Mutating a minibinder against an Aha1-like domain

The target was an Activator of Hsp90 ATPase homologue 1/2-like C-terminal domain-containing protein from the Rhizobium/Agrobacterium group. Its binding site combined strands, loops and a helix, with hydrophobic residues bordered by polar and charged ones.

Target sequence: MGAKGLGMAFSIRVDKLIQAPISRVYKAFLDEQAVVQWMQRKDFTCQPLHFDGREGGGYRIRFSSTTSDLSYVMIGEFDELVLNERIRYTERMDDPFWTARVETVIQLKPTARGTDLSIVQSGIPDTVSQEGVRLAWDECLRQLACLVEQLTESLHARTR

Starting binder sequence: RDRDRDRDRDRNRRRRRRLIDKIEDLIEILKDDFATLSSDQLEKLKKKLFKYFKEFRALALDDDDDDDDDEREDYRKLTNAVYYNIITGPR

Computed backbone of the complex, before any changes:
């Protein structure tokens, strides 16, 4: 009998420099309005059904295609929050046949140019393309950077 | 009648197996050929995958032969694979 659990999952790591203060990057993972913005997908609506960005809290977010009847609900739980340093959360689909436990660990480090962001996501089924998962994260992180970097630029312009 | 139930269960089981095969074929394409597929091709494959998945789930919900642990485990694995392949990629 082959080993089924460990041999059928993989992890990915994605890194990005975000030119914004570490506290703003950290908060964007735990703020409902920010999360809805950077999790946007082309041709989908992103509707929060529940969001509590505190340790022990979590979220339920519905994604619905605007071009088909595809719809799904992601459920997240915030397992560990270390202010301006680390966020650990687990996600699942709202579906009785869903059994995967996907963990995401976000690490933040301040630098002279902003924030070094590192994401490690584990427990991903090996039936999906690793490059596809990385691309999905790259898209989300690009949107996150735009959100937190644009606000910084807007605030500086306004305070003059 | 019990015979009518047996025929309905057999038909649903055969249809589920055909749908599983189609779903697995699509998942294999999405996994193995991801880098060579265009955005339009990926979108079409994901929509087809979701369509077959919905048909599969409709048959599973109408089936009352849930005493097979291997079949339930296959449902779980298929469900995980489908959702992950739907949510991955630039769209």
């Amino acid at each position: 009998m082959g080993a089924k659990g460990l041999g059928m999952a993989f992890s990915i790591r994605v890194d990005k420099l975000i030119q914004a203060p570490i506290s703003r990057v950290y908060k964007a993972f735990l703020d409902e309005q920010a999360v809805v913005q950077w999790m946007q997908r082309k041709d989908f609506t992103c509707q929060p059904l529940h969001f509590d960005g505190r340790e022990g809290g979590g979220y339920r977010i519905r994604f619905s295609s605007t071009t088909s009847d595809l719809s799904y609900v992601m459920i997240g739980e915030f397992d560990e929050l270390v202010l301006n340093e680390r966020i650990r959360y687990t996600e699942r689909m709202d579906d009785p046949f869903w059994t995967a436990r996907v963990e995401t660990v976000i690490q933040l480090k301040p630098t002279a140019r902003g924030t070094d962001l590192s994401i490690v996501q584990s427990g991903i089924p090996d039936t999906v393309s690793q490059e596809g998962v990385r691309l999905a994260w790259d898209e989300c992180l690009r949107q996150l950077a735009c959100l937190v970097e644009q606000l910084t630029e807007s605030l500086h312009a306004r305070t003059r | 009648r019990d015979r009518d139930r047996d025929r309905d269960r057999d038909r649903n089981r055969r249809r589920r197996r055909r749908l599983i095969d189609k779903i697995e074929d699509l998942i294999e394409i999405l996994k193995d050929d991801f880098a060579t597929l265009s955005s339009d091709q990926l979108e079409k494959l994901k929509k087809k995958l979701f369509k077959y998945f919905k048909e599969f789930r409709a048959l599973a919900l109408d089936d009352d032969d849930d005493d097979d642990d291997d079949e339930r485990e296959d449902y779980r694995k298929l469900t995980n694979a489908v959702y992950y392949n739907i949510i991955t990629g630039p769209r």

The 91-residue binder met the target through three helices and a C-terminal loop. Each trial mutated the parent, meaning the best binder up to that point. All structures and binding outcomes were computed, and none was measured experimentally.

In trial 1, the binder bearing p.Phe50Gln was predicted to stick to the target less well than the parent. In helix 2, the phenylalanine had rested against target Asp69 and Leu70. Glutamine still reached Leu70 and hydrogen-bonded to target Ser68, but an exposed polar bond was probably poor compensation for a broad ring.

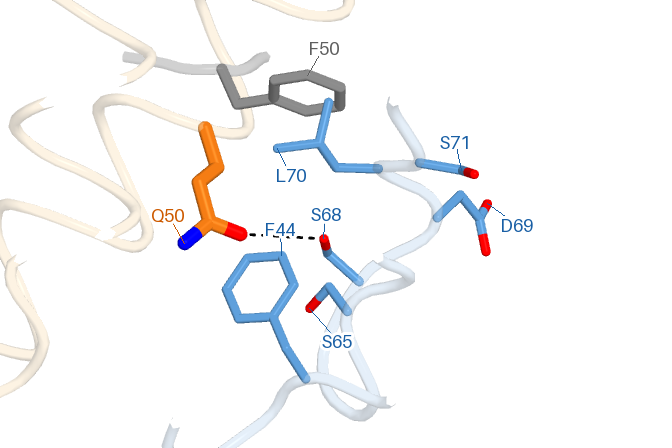
Close-up of p.Phe50Gln near target Ser68, Asp69 and Leu70, with the old side chain gray, the new one orange and target residues blue. In every panel, a dashed line is a polar contact in that particular model; the text counts only contacts that most of the models share.

In trial 2, p.Tyr75Trp yielded a predicted equivalent of the parent. The helix 3 tyrosine had leaned on target Phe97, which tryptophan only grazed. Binder Ala60 gained contact with Phe97, perhaps offsetting the loss. The parent was retained.

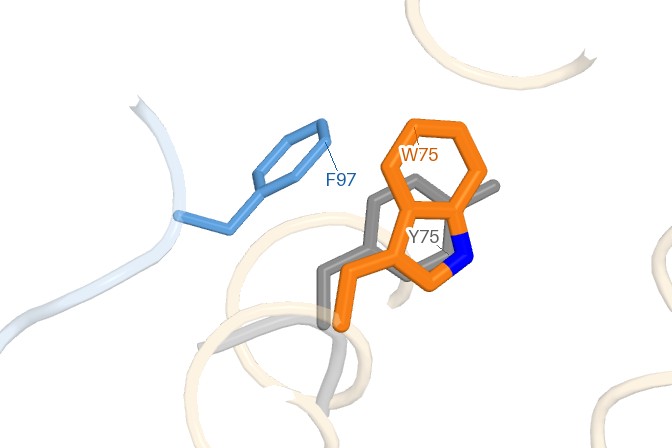
The p.Tyr75Trp site with target Phe97.

In trial 3, what p.Pro90Ser produced was much tighter predicted binding. The C-terminal proline had lain against target Leu135, which serine hardly reached, so direct contact did not explain the gain. Elsewhere, binder Asn80 gained a hydrogen bond to the backbone of target Ala100, binder Ile86 met target Tyr72, and binder Lys47 pressed against target Thr67. A small, less constrained residue may have let the binder settle more closely. This variant became the parent.

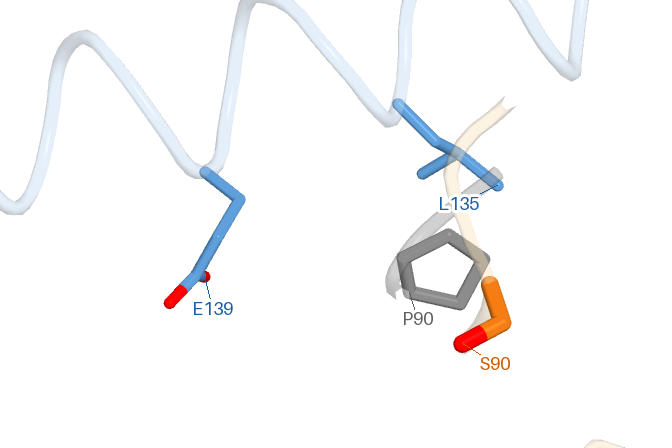
Close-up of p.Pro90Ser with target Leu135 and Glu139.

In trial 4, p.Ala81His, taken on its own, appeared to strongly disfavor predicted binding. The helix 3 alanine had sat against target Thr127. Histidine hydrogen-bonded to it and reached target Pro125, but binder Tyr83 and Ile86 both lost target Tyr72. The extra bulk probably pushed the helix out of place.

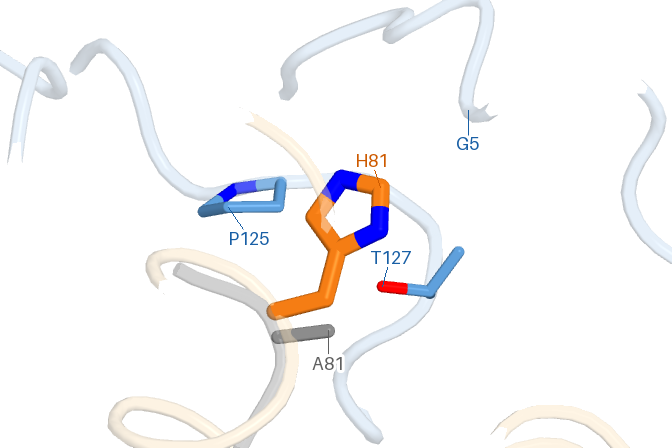
The p.Ala81His site with target Pro125 and Thr127.

In trial 5, the p.Phe50Leu variant performed far worse against the target than the parent in the predictions. Leucine preserved the contact with target Leu70, yet binder Lys47 lost its hold on target Thr67 and Ser68, and binder Ile86 left target Tyr72. Together with the glutamine result, this suggested that the ring's size and shape mattered beyond simple hydrophobicity.

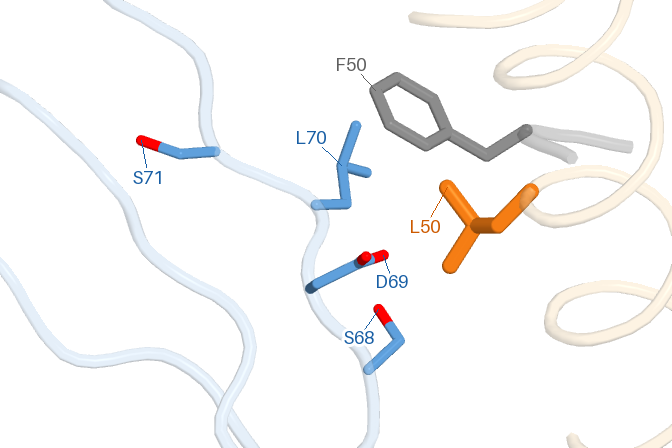
Close-up of p.Phe50Leu with target Ser68, Asp69 and Leu70.

In trial 6, benchmarked against the parent, p.Phe34His + p.Leu61Phe ranked far lower for predicted binding. In helix 1, Phe34 had covered target Ser129, Glu131, Gly132 and Leu135; the smaller, more polar histidine kept only Ser129 and Gly132. In helix 2, position 61 lost target Phe97. Binder Gly89 also lost its backbone hydrogen bond to target Gly132. Either mutation could have been responsible.

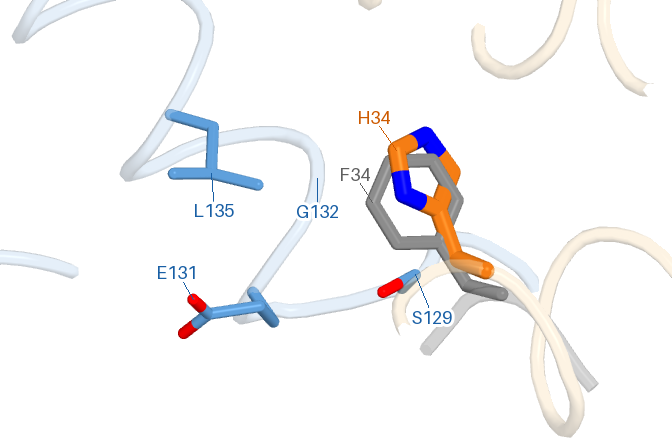
The p.Phe34His site with target Ser129, Glu131, Gly132 and Leu135.

In trial 7, the binder bearing p.Tyr84Asp was expected to stick far less well than the parent. The helix 3 tyrosine had nestled among target Trp98, Val102, Ile124, Pro125 and Val128, and aspartate reached only the last two. It probably left this hydrophobic pocket underfilled while bringing in a charge that was costly to bury.

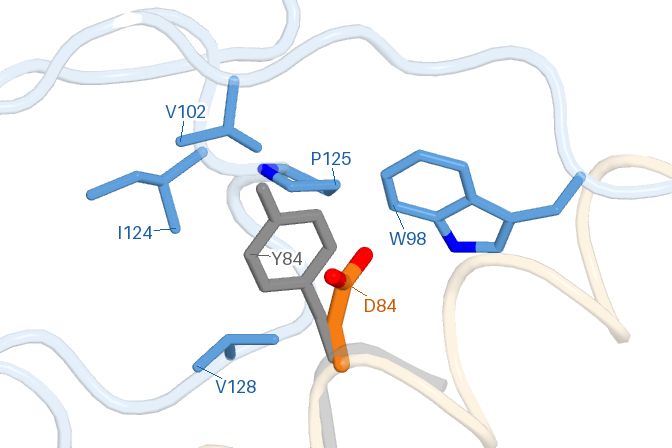
Close-up of p.Tyr84Asp with target Trp98, Val102, Ile124, Pro125 and Val128.

In trial 8, p.Leu30Ile + p.Thr79Asn yielded a much looser predicted binder. Position 30 in helix 1 lost a faint contact with target Ser129. Position 79 in helix 3 kept target Phe97 but lost Asp95, and its neighbor Asn80 let go of target Ala100. Both new residues generally suit helices less than leucine does, but their separate effects were unresolved.

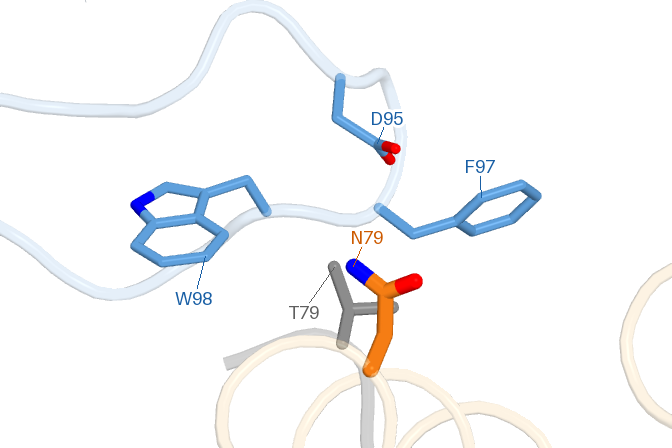
The p.Thr79Asn site with target Asp95, Phe97 and Trp98.

In trial 9, what p.Lys31Arg + p.Glu73Asp produced was essentially unaltered predicted binding. In helix 1, arginine maintained the lysine's contacts with target Thr127 and Val128 but lost Asp126, including a hydrogen bond to its backbone. That bond therefore seemed dispensable here. Position 73 had no stable target contact before or after. The parent stayed.

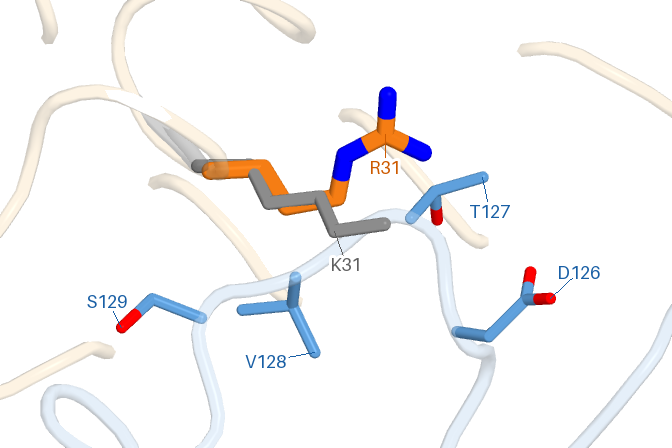
Close-up of p.Lys31Arg with target residues Asp126 through Ser129.

In trial 10, p.Ile87Met, taken on its own, appeared binding-neutral in the predictions. At the end of helix 3, methionine preserved the isoleucine's contacts with target Tyr72 and Met93 and its backbone hydrogen bond to target Arg41. It also reached target Met74, without evident benefit. The patch seemed to accept either hydrophobic shape, and isoleucine was kept.

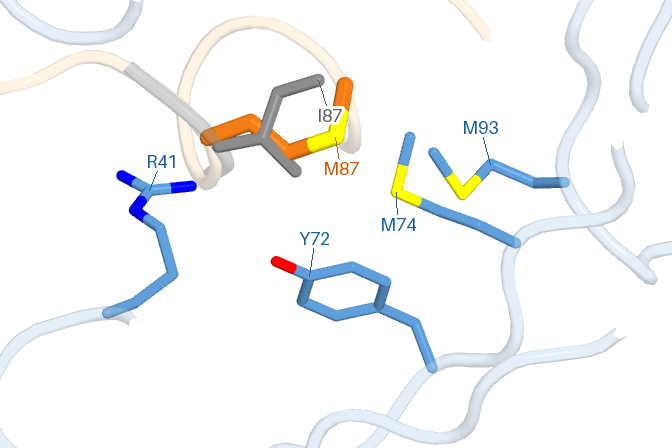
The p.Ile87Met site with target Arg41, Tyr72, Met74 and Met93.

In trial 11, the p.Asn80Gly variant was predicted to perform far worse than the parent. From helix 3, asparagine had hydrogen-bonded to the side chain of target Thr99 and the backbones of Thr99 and Ala100. Glycine made no lasting contact. Losing an amide well matched to this loop was the likely cause, and glycine may also have loosened the helix.

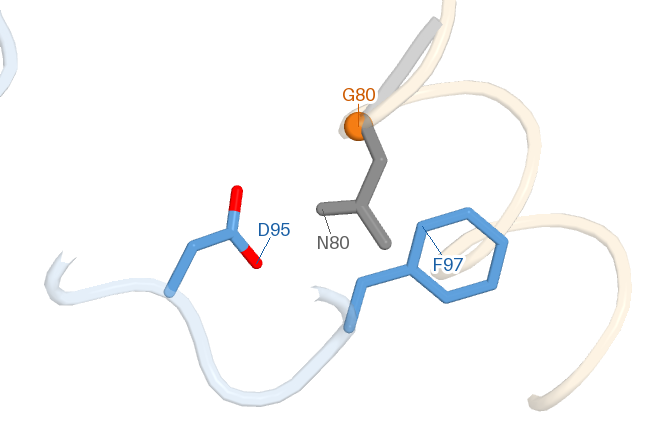
Close-up of p.Asn80Gly with target Asp95 and Phe97, the old binder superimposed on the new pose.

In trial 12, p.Ile27Glu + p.Tyr84His ranked far below the parent for predicted binding. The variant could not be placed reliably on the target, so its contacts were unknown. Binder Ile27 in helix 1 had rested on target Thr127, and Tyr84 had filled the hydrophobic pocket. Both replacements were more polar, and either might have undermined binding.

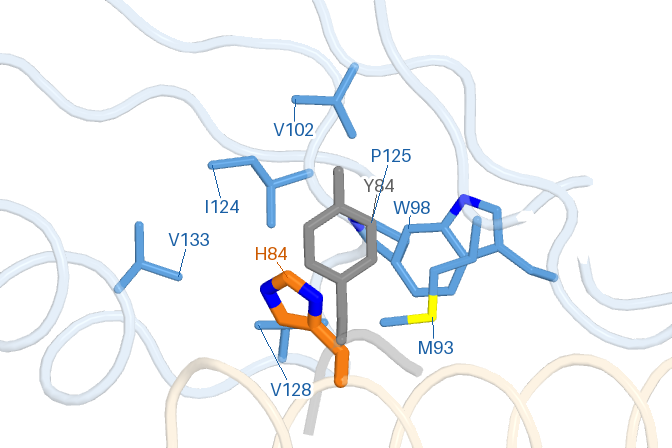
The p.Tyr84His site with target Trp98, Val102, Ile124, Pro125 and Val128.

In trial 13, the binder bearing p.Ser90Leu was predicted to stick far less well than the parent. Serine had skimmed target Leu135, whereas leucine lay loosely by target Glu91 and Gln121, suggesting a displaced tail. Binder Arg91 came close to the similarly charged target Arg41, and binder Phe-sized ring contact at Tyr84 with target Ile124 disappeared. As with proline, a more hydrophobic residue seemed to suit this tail position less than small, polar serine.

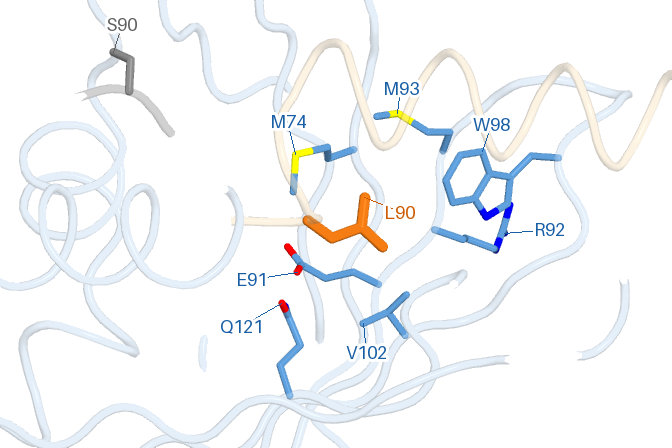
Close-up of p.Ser90Leu with target Glu91, Met93 and Gln121, the old binder superimposed on the new pose.

In trial 14, p.Phe34Met + p.Ala81Leu yielded a much looser predicted binder, with no dependable model of the complex. The pair removed the ring covering target Gly132 and Leu135 and added bulk where alanine had met target Thr127. Crowding at position 81 would fit the histidine result, though neither mutation was isolated.

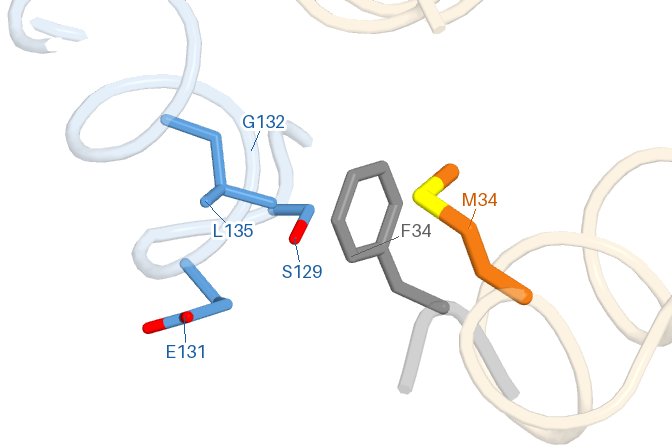
The p.Phe34Met site with target Ser129, Glu131, Gly132 and Leu135.

In trial 15, what p.Phe53Tyr + p.Tyr83Arg produced was much weaker predicted binding. Position 53 in helix 2 remained marginal, brushing target Asp95 and now Phe97. In helix 3, Tyr83 had touched target Tyr72, Met93, Asp95 and Trp98 and hydrogen-bonded to Asp95. Arginine kept only Met93 and Trp98, forming no salt bridge with the aspartate. This looked the likelier cause, although the pairing left it uncertain.

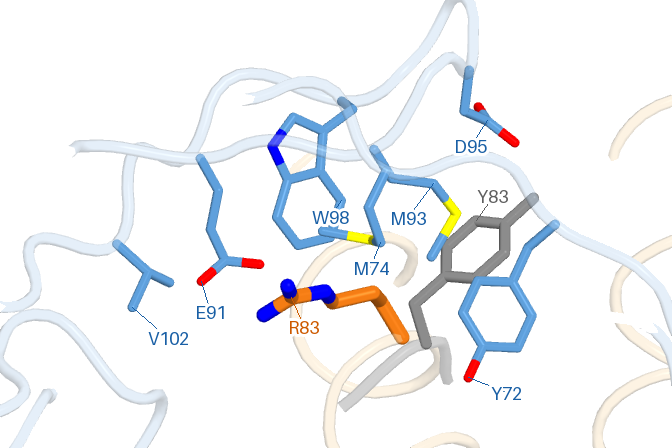
Close-up of p.Tyr83Arg with target Tyr72, Met93, Asp95 and Trp98.

In trial 16, p.Ala35Phe + p.Lys46Tyr, taken together, appeared to strongly disfavor predicted binding. In helix 1, the new phenylalanine turned a faint contact with target Glu131 into packing against Glu131 and Leu135. However, binder Phe34 lost Glu131, and binder Gly89 lost its bond to target Gly132, possibly through crowding. In helix 2, position 46 gave up its slight contact with target Leu70, so either mutation may have contributed.

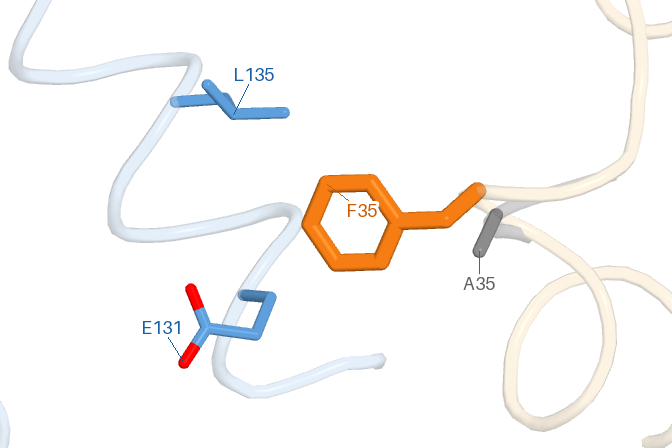
The p.Ala35Phe site with target Glu131 and Leu135.

In trial 17, the p.Ile87Leu + p.Gly89Asp variant performed worse than the parent in the predictions. Leucine kept target Tyr72 and Met93 but lost the backbone hydrogen bond to target Arg41. In the tail, aspartate retained glycine's backbone bond to target Gly132 and added contacts with Leu135 and Ala136. The lost bond, or a charge beside those nonpolar residues, could have explained the decline.

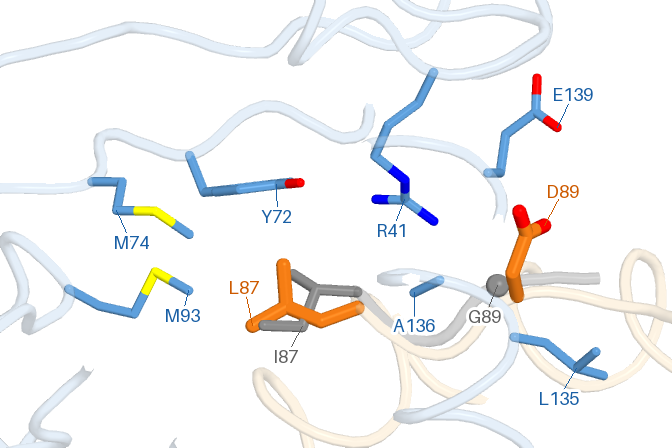
Close-up of p.Ile87Leu + p.Gly89Asp with target Arg41, Tyr72, Met93, Leu135 and Ala136.

In trial 18, benchmarked against the parent, p.Lys54Gln + p.Tyr84Phe ranked higher for predicted binding. In helix 2, glutamine reduced the lysine's salt bridge with target Asp69 to a glancing contact. Phenylalanine kept all the tyrosine's pocket partners. Removing a hydroxyl from those hydrophobic surroundings may have helped, but neither mutation was tested alone. Both were carried forward.

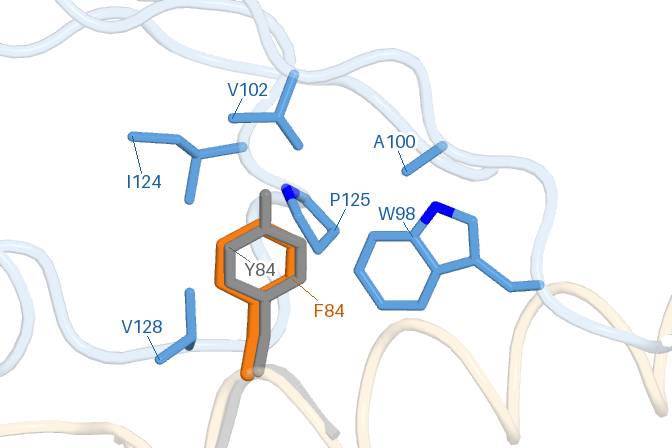
The p.Tyr84Phe site with target Trp98, Val102, Ile124, Pro125 and Val128.

The best design overall carried p.Lys54Gln + p.Tyr84Phe + p.Pro90Ser. It was predicted to bind far better than the starting binder, with a confidently modelled interface.

Final binder sequence: RDRDRDRDRDRNRRRRRRLIDKIEDLIEILKDDFATLSSDQLEKLKKKLFKYFQEFRALALDDDDDDDDDEREDYRKLTNAVYFNIITGSR

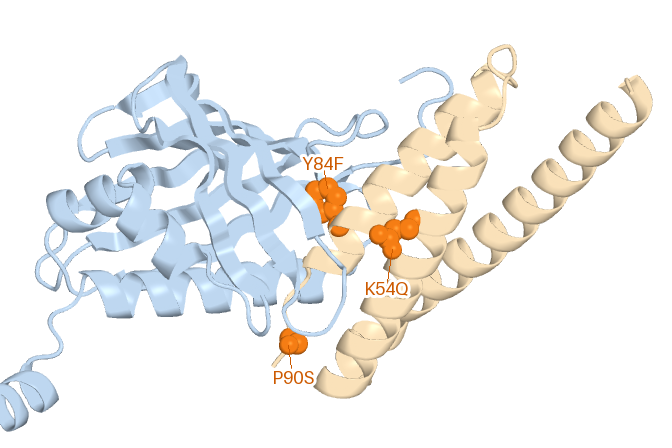
The whole final complex, with the target pale blue, the binder pale orange and side chains differing from the start shown as orange spheres.

The predictions favored an interface centered on binder helix 3: a hydrophobic ring at 84 for the pocket around target Trp98 and Val128, asparagine at 80 for the target's Thr99–Ala100 loop, small alanine at 81, and isoleucine or methionine at 87 against target Tyr72 and Met93. Around this core, they favored phenylalanine at binder position 50 against target Leu70 and small, polar serine at 90. Paired mutations gave more tentative support to binder Tyr83, Phe34 and Gly89, while Tyr75, Lys31 and Lys54 appeared replaceable. The predictions argued against charge in the position 84 pocket, bulk at 81, proline or leucine at 90, and added contacts that came at the expense of those already anchoring the binder.